Redesigning a helical minibinder for FliL

The target is the flagellar protein FliL from Aestuariispira insulae. Every structure and outcome here comes from computation, and no binding was measured in a lab.

Target sequence: MPPMVQKLKRLLSLACLMLALGYMGGHAAYAEDDDGEALPTYYPLPGLAVQYESKNCGYRTVVIEAQLQLADAKHIERVTAYSPRIMADLYAAVSRYLDKNKKINDNPVKQIIKTVSNKTLGRGQVTDVLIMNVLNH

Starting design: HLSPGGRRDRRRMLRRLLRYYERKVISYAAKGMRALAARPDGGERERRLKHYADKLEDNLRKLADTRAQLAQ

Predicted starting complex, target first:
Amino acid sequence: MPPMVQKLKRLLSLACLMLALGYMGGHAAYAEDDDGEALPTYYPLPGLAVQYESKNCGYRTVVIEAQLQLADAKHIERVTAYSPRIMADLYAAVSRYLDKNKKINDNPVKQIIKTVSNKTLGRGQVTDVLIMNVLNH
Amino acid sequence: HLSPGGRRDRRRMLRRLLRYYERKVISYAAKGMRALAARPDGGERERRLKHYADKLEDNLRKLADTRAQLAQ
């Protein structure tokens, strides 16, 4: 049997096995050709370390690990180029939020990150923000 | 130590990636099967088989990685 035919048949067998292991969720094969479906694009921001003054006990440090969901993967280089400006603006805005609120609430912080990032990147470039981790020190 | 919101966001991201790679695996498996059924035609069939095998292998690896991350 030609080597490429053998390799592809092995890969097809592996694909069937892997899909069967996850089959309980029932990802039906749609009639849709997936050549037009775009890869979901998530851009991991550098860890956002923010210090703020607590009312009672000096400074606290919070590290926020977030991802930007981008509307268009073509813009990854542009996001990387603007990342230092975005992070500086995020530091200022999230510091102000924490000074007023004294704790992280996910939705307000997601909105701050989305608004600040879109101000630099352009309207609609960030479609969602995911907060992957919040570390309190 | 993820907050409840952070665990939800990570699972959402990973499930979306999982669905994408599953769809890619199904698509390239179907294309590979069709290329296997085609008549040999000089080198073109072999090039298509190689292309679809490479794509299928890549997406299978990514699918396995995504499932491993979801299991954590």

The starting design is a 72-residue minibinder with two helices. The first lies against the target's strands near Tyr42 and Leu130, then passes its Glu37 to Pro40 loop. The far end of that helix joins the second in cradling the target's largely hydrophobic N-terminal helix. Each round changes the parent sequence, the best design up to that point.

Round 1. D9E with R12K gives a better predicted binder. In the binder's first helix, Glu9 keeps the old aspartate's contacts with target Lys110, Leu130 and Ile131, and also packs on Met132, plausibly thanks to its extra methylene. Lys12, like the arginine it replaces, pairs with target Asp128, which now forms a salt bridge with binder Arg16 too. The credit cannot be divided, and both changes enter the parent sequence.

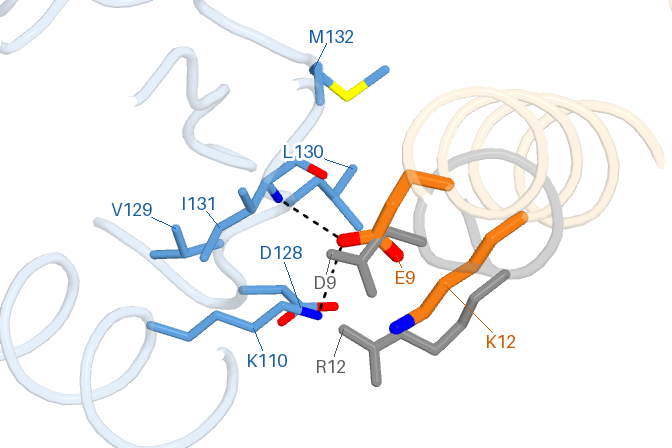
D9E and R12K near target Lys110, Asp128 and Met132, with old side chains gray, new ones orange and target residues blue. These views use one predicted model apiece and draw its polar contacts as dashes; the text goes by what most predictions agree on, which may be fewer bonds.

Round 2. E9Y and A64T make a far poorer predicted binder, with no reliable placement on the target. Tyrosine lacks the charge that pairs binder Glu9 with target Lys110, and its ring may crowd the strand. Ala64, in the binder's second helix, only grazes target Met18, though threonine could also contribute by destabilizing that helix. The parent sequence stays.

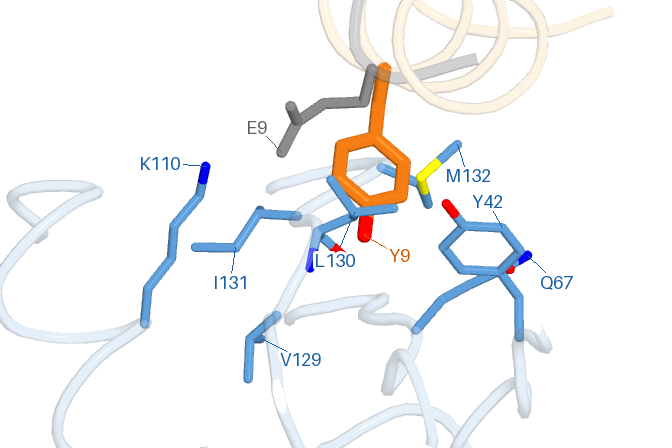
E9Y overlaid on the earlier pose, near target Lys110, Leu130 and Met132.

Round 3. With G6E and E46D, predicted binding is far poorer, and the binder's position becomes uncertain. Binder Gly6 sits just beside target Ile131 and Met132, where there may be little room for a side chain. Binder Glu46 packs on target Met4, which a shorter aspartate might not reach. Both changes are dropped.

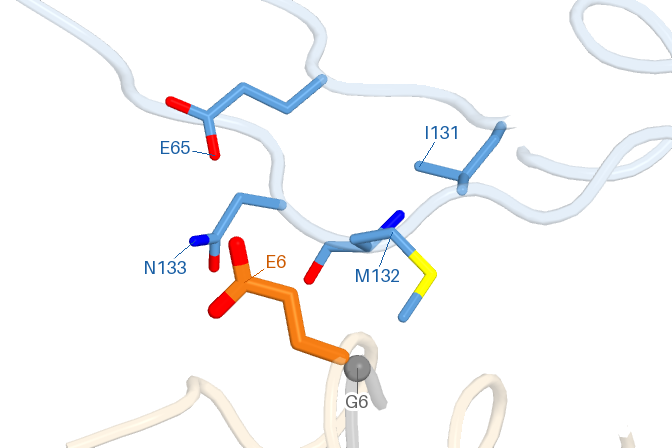
G6E placed on the earlier pose, beside target Ile131 and Met132.

Round 4. S3M plus L56M also yields a far poorer predicted binder, without a trustworthy pose. In the parent sequence, Ser3 in the opening loop hydrogen-bonds to the backbone of target Met132, and Leu56 in the second helix rests on target Leu11 and Leu12. Losing the hydroxyl or swapping a branched side chain for a floppier one could be responsible. Neither is kept.

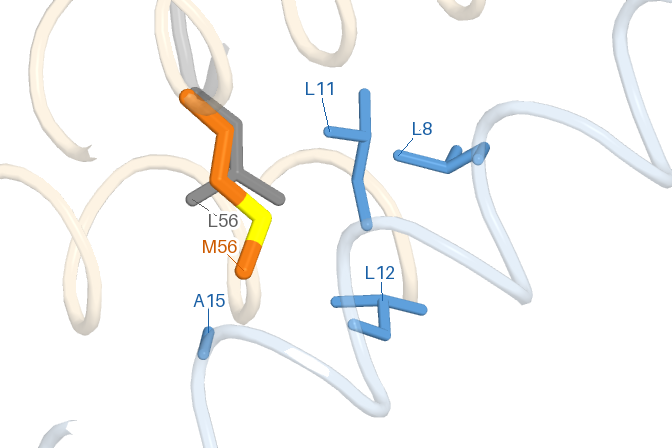
L56M superimposed on the earlier pose, with target Leu8, Leu11 and Leu12.

Round 5. R16V alone is a poorer predicted binder. Arg16 reaches from the binder's first helix to hydrogen-bond with target Gln69 and pair with Asp128. Valine can do neither and packs on target Pro40 instead, apparently too little compensation. Arginine stays.

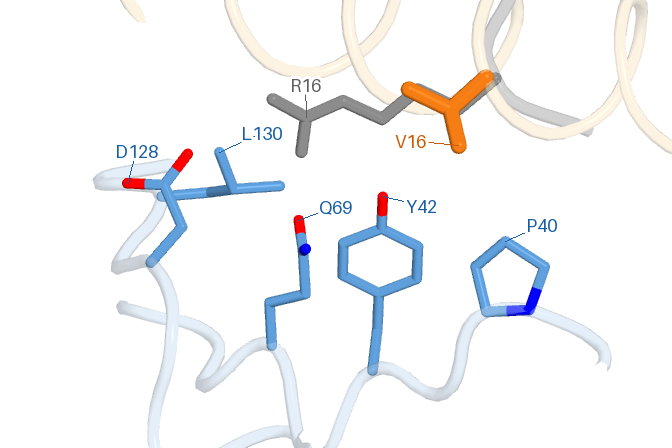
R16V among target Pro40, Gln69 and Asp128.

Round 6. V25F with A53V leaves predicted binding about the same. In the binder's first helix, position 25 keeps target Ala15 and trades Leu19 for Met24. In the second, Val53 extends alanine's contact with target Leu8 to Met4, Lys7 and Leu11. However, binder Leu36 and Leu56 lose some packing on that target helix, so gains and losses may cancel. The parent sequence is unchanged.

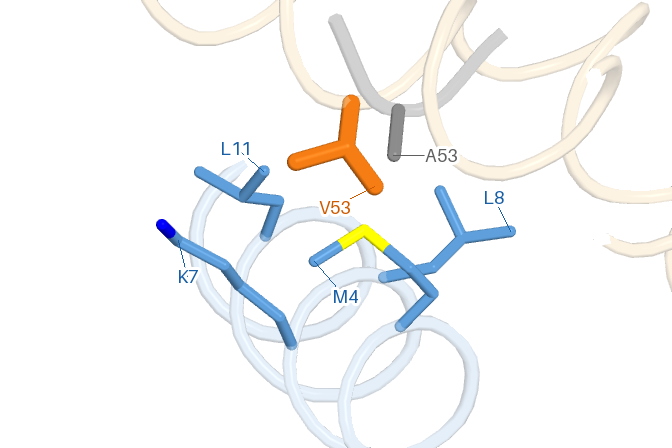
A53V against target Met4, Lys7, Leu8 and Leu11.

Round 7. K50R makes no real difference to predicted binding. Both side chains pack on target Met4 from the binder's second helix, presumably through the hydrocarbon stem they share. Lysine is retained.

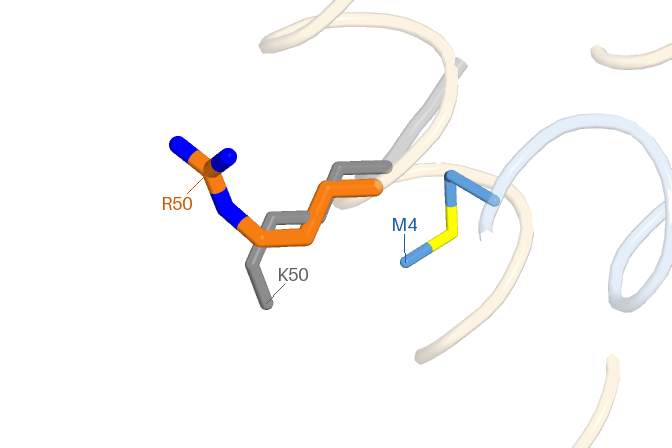
K50R next to target Met4.

Round 8. Combining E9D and L60D produces a far poorer predicted binder. Binder Asp9 still pairs with target Lys110 but no longer reaches Met132. Binder Leu60 lies against target Leu11, Leu14, Ala15 and Met18, whereas Asp60 makes no lasting contact, and the pose shifts. A charge on that oily surface is a likely cost, though it is not tested alone. Both changes are discarded.

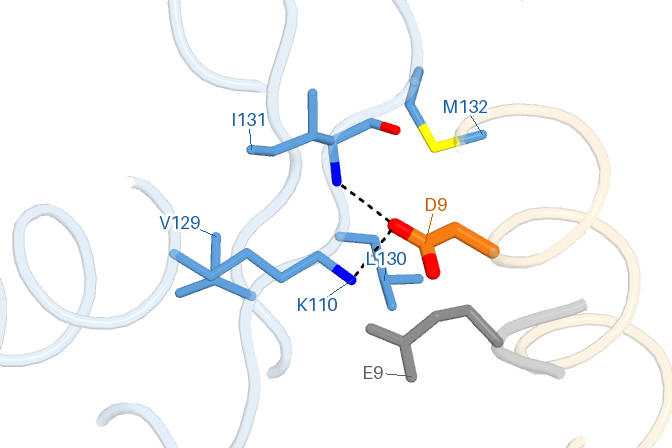
E9D near target Lys110, Leu130 and Met132.

Round 9. L49A is a better predicted binder. Leu49, in the binder's second helix, only brushes target Met4, Val5 and Leu8, yet the smaller alanine packs against them. Binder Leu36 also gains target Lys9, and binder Glu46 gains Pro2. Removing bulk seems to let the target's helix settle closer. Ala49 joins the parent sequence.

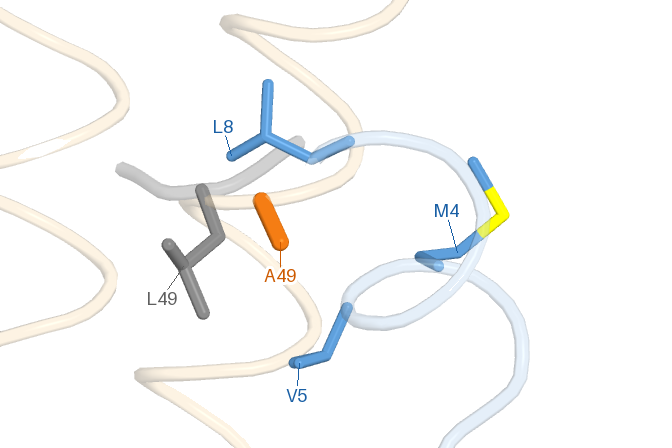
L49A facing target Met4, Val5 and Leu8.

Round 10. L17I and P40I together give a better predicted binder. In the binder's first helix, position 17 switches from target Pro40 to Tyr42, whose ring may suit isoleucine's shape. The binder's own position 40, in a loop, has no stable target contact before or after, so any effect there is probably indirect. Binder Glu22 and Val25 move onto target Met24, and binder Arg23 regains a salt bridge to Glu37. Both changes carry forward, their separate effects unknown.

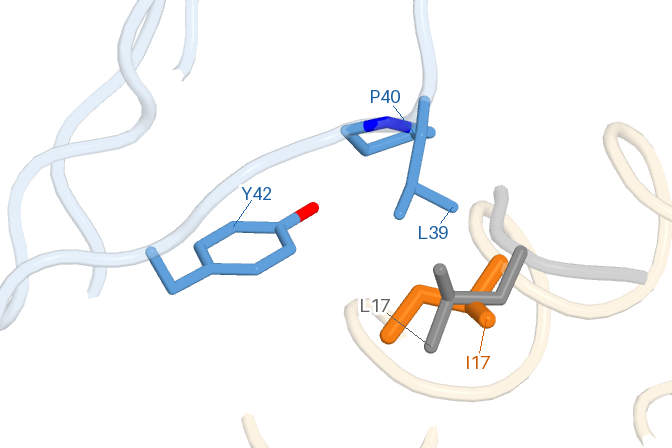
L17I beside target Leu39, Pro40 and Tyr42.

Round 11. Y21A leaves a far poorer predicted binder that has no dependable pose. Tyr21, midway along the binder's first helix, packs on target Leu39. Alanine removes the ring, which may both hold that loop and support the binder's own fold. Tyrosine remains.

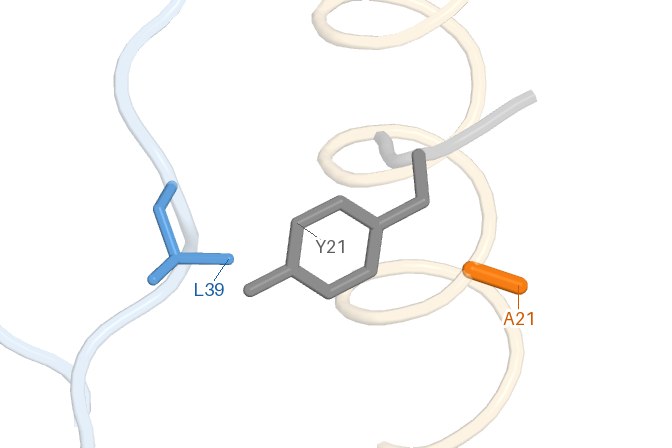
Y21A laid onto the earlier pose, near target Leu39.

Round 12. Predicted binding is far poorer with E22D and R67E. Binder Glu22 packs on target Met24 and hydrogen-bonds to the backbone of Gly25. From the second helix, binder Arg67 packs on target Tyr23 and bonds to its backbone. Neither replacement holds a contact, and the pose moves. Aspartate may be too short, and glutamate cannot donate arginine's hydrogen bond. The pair is rejected.

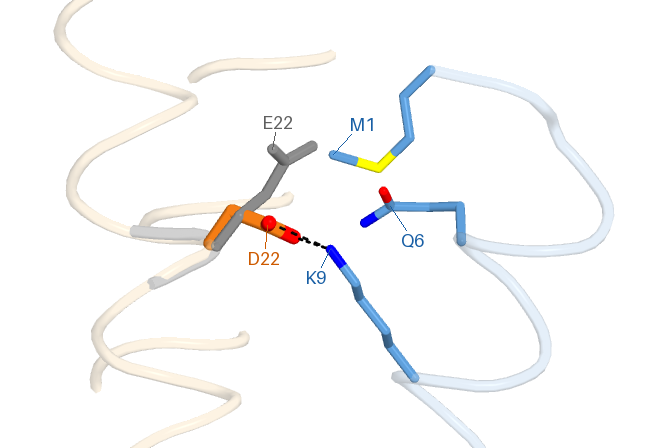
E22D with the old binder laid onto the new pose, near target Met1, Gln6 and Lys9.

Round 13. E22D, now with R67M, again makes a far poorer predicted binder. Binder Asp22 only skims target Leu19, and binder Met67 only skims Met18, Gly22 and Tyr23. The hydrogen bonds to the target's loop are gone even without a new negative charge at 67, though either change could drive the decline. Neither is adopted.

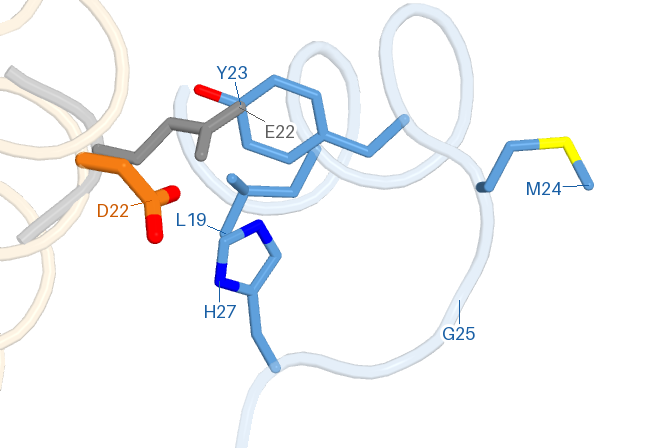
E22D near target Leu19, Met24 and Gly25.

Round 14. V25A with R67M is a far poorer predicted binder as well. Binder Val25 packs on target Met24, but the alanine ends up grazing Leu11 and Leu14 in a shifted pose, with binder Met67 faintly touching Met4. Although binder Glu22 is present, it loses Met24 too, suggesting that these contacts depend on one another. The parent sequence stands.

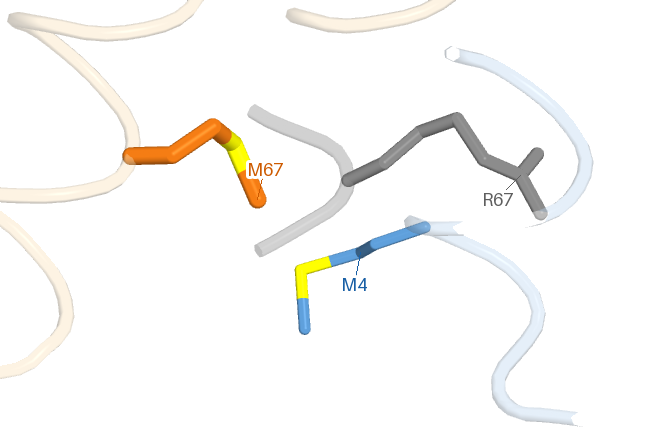
R67M near target Met4, with the old binder overlaid on the new pose.

Round 15. The single change E46F gives a far poorer predicted binder. Glu46, early in the binder's second helix, packs on target Pro2, Pro3 and Met4 and hydrogen-bonds to the backbone of Met4 and Val5. It probably caps the exposed amides at the start of the target's helix. Phenylalanine cannot do that and finds no stable contact, and the pose shifts. Glutamate is kept.

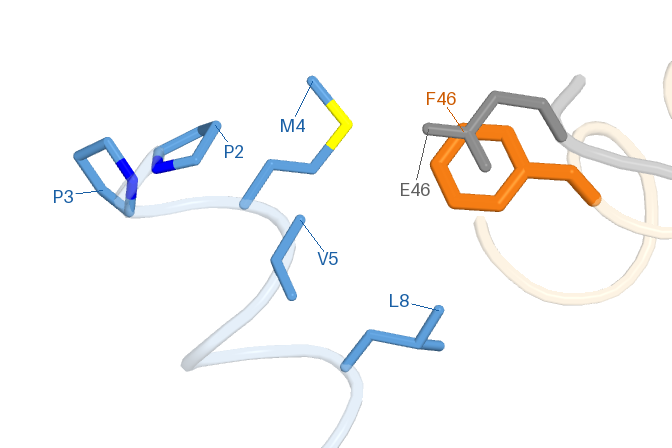
E46F by target Pro2, Pro3, Met4 and Val5.

Round 16. Y20E and D54Q result in a far poorer predicted binder. Tyr20, in the binder's first helix, covers target Ala38, Leu39 and Pro40, and glutamate loses that packing. Binder Asp54 has only a marginal contact with target Lys7, which glutamine does not sustain. The missing ring looks the likelier cause, but is not isolated. Both changes are left out.

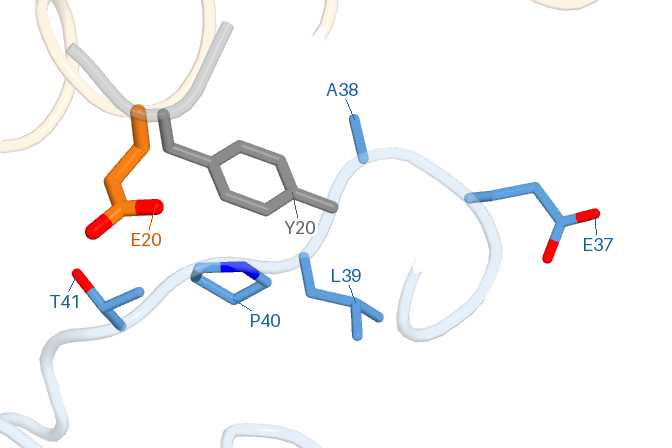
Y20E alongside target Ala38, Leu39 and Pro40.

Round 17. L36F is a far poorer predicted binder. Near the end of the binder's first helix, phenylalanine keeps leucine's contacts with target Val5, Leu8 and Lys9 and adds Leu12, so local contacts do not explain the result. Farther away, binder Glu22, Val25 and Leu63 all lose target Met24, hinting that the extra bulk disturbs the wider fit. Leucine stays.

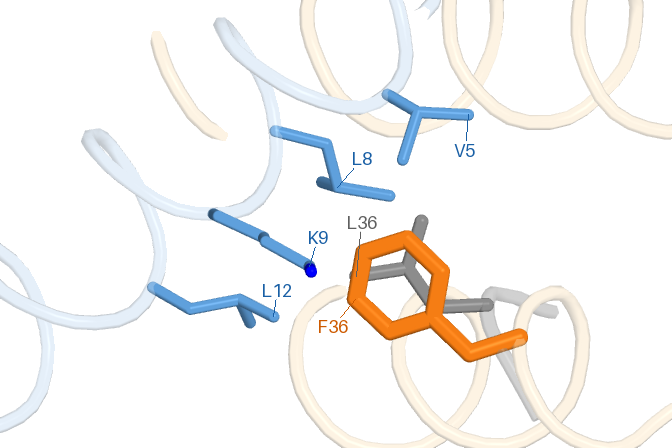
L36F against target Val5, Leu8, Lys9 and Leu12.

Round 18. E9D with L63I makes a poorer predicted binder. As in round 8, binder Asp9 keeps its salt bridge to target Lys110 but misses Met132. In the second helix, Leu63 packs on target Met24, while isoleucine makes only glancing contact with Met18 and Met24. Shorter reach at either site could matter, and neither change is kept.

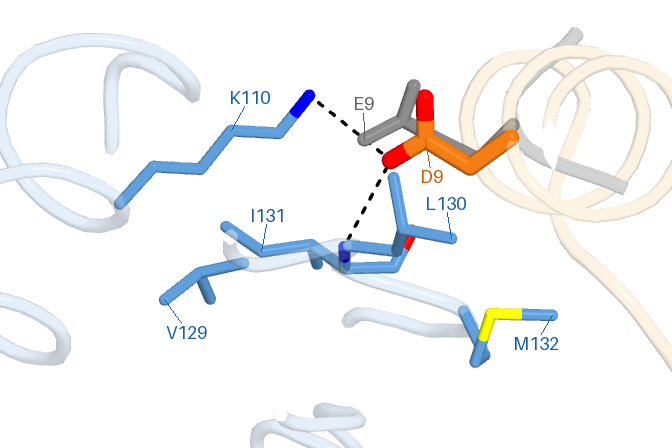
E9D beside target Lys110, Ile131 and Met132.

The best design is the parent sequence from round 10, carrying D9E, R12K, L17I, P40I and L49A. It is a far better predicted binder than the start, with a confidently modelled interface.

Final design: HLSPGGRRERRKMLRRILRYYERKVISYAAKGMRALAARIDGGERERRAKHYADKLEDNLRKLADTRAQLAQ

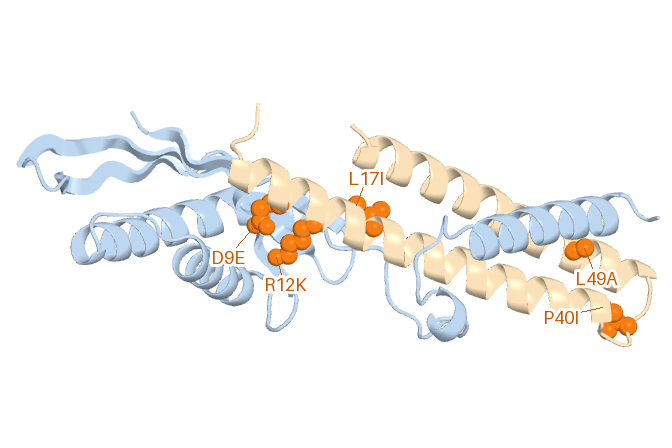
The final complex, with the target pale blue, the binder pale orange and side chains that differ from the start as orange spheres.

So what does FliL want from a binder? At the target's strands, the predictions favor long charged side chains: binder Glu9 for Lys110 and Met132, and binder Arg16 for Gln69 and Asp128. The best design also sets its Lys12 against target Asp128, and its Met13 and Ile17 against Tyr42. Around target Leu39, the models favor aromatic rings at binder positions 20 and 21.

Along the target's N-terminal helix, they favor a snug hydrophobic fit, with binder Glu46 as a cap, a small alanine at 49 and leucines at 36, 56 and 60. At the target's Tyr23 to Gly25 loop, they favor retaining binder Glu22, Val25, Leu63 and Arg67, although these were only changed in pairs. Binder position 50 accepts lysine or arginine. The predictions argue against extra bulk at 36 or 49, charge on the hydrophobic face, and replacing side chains that hydrogen-bond to the target's backbone.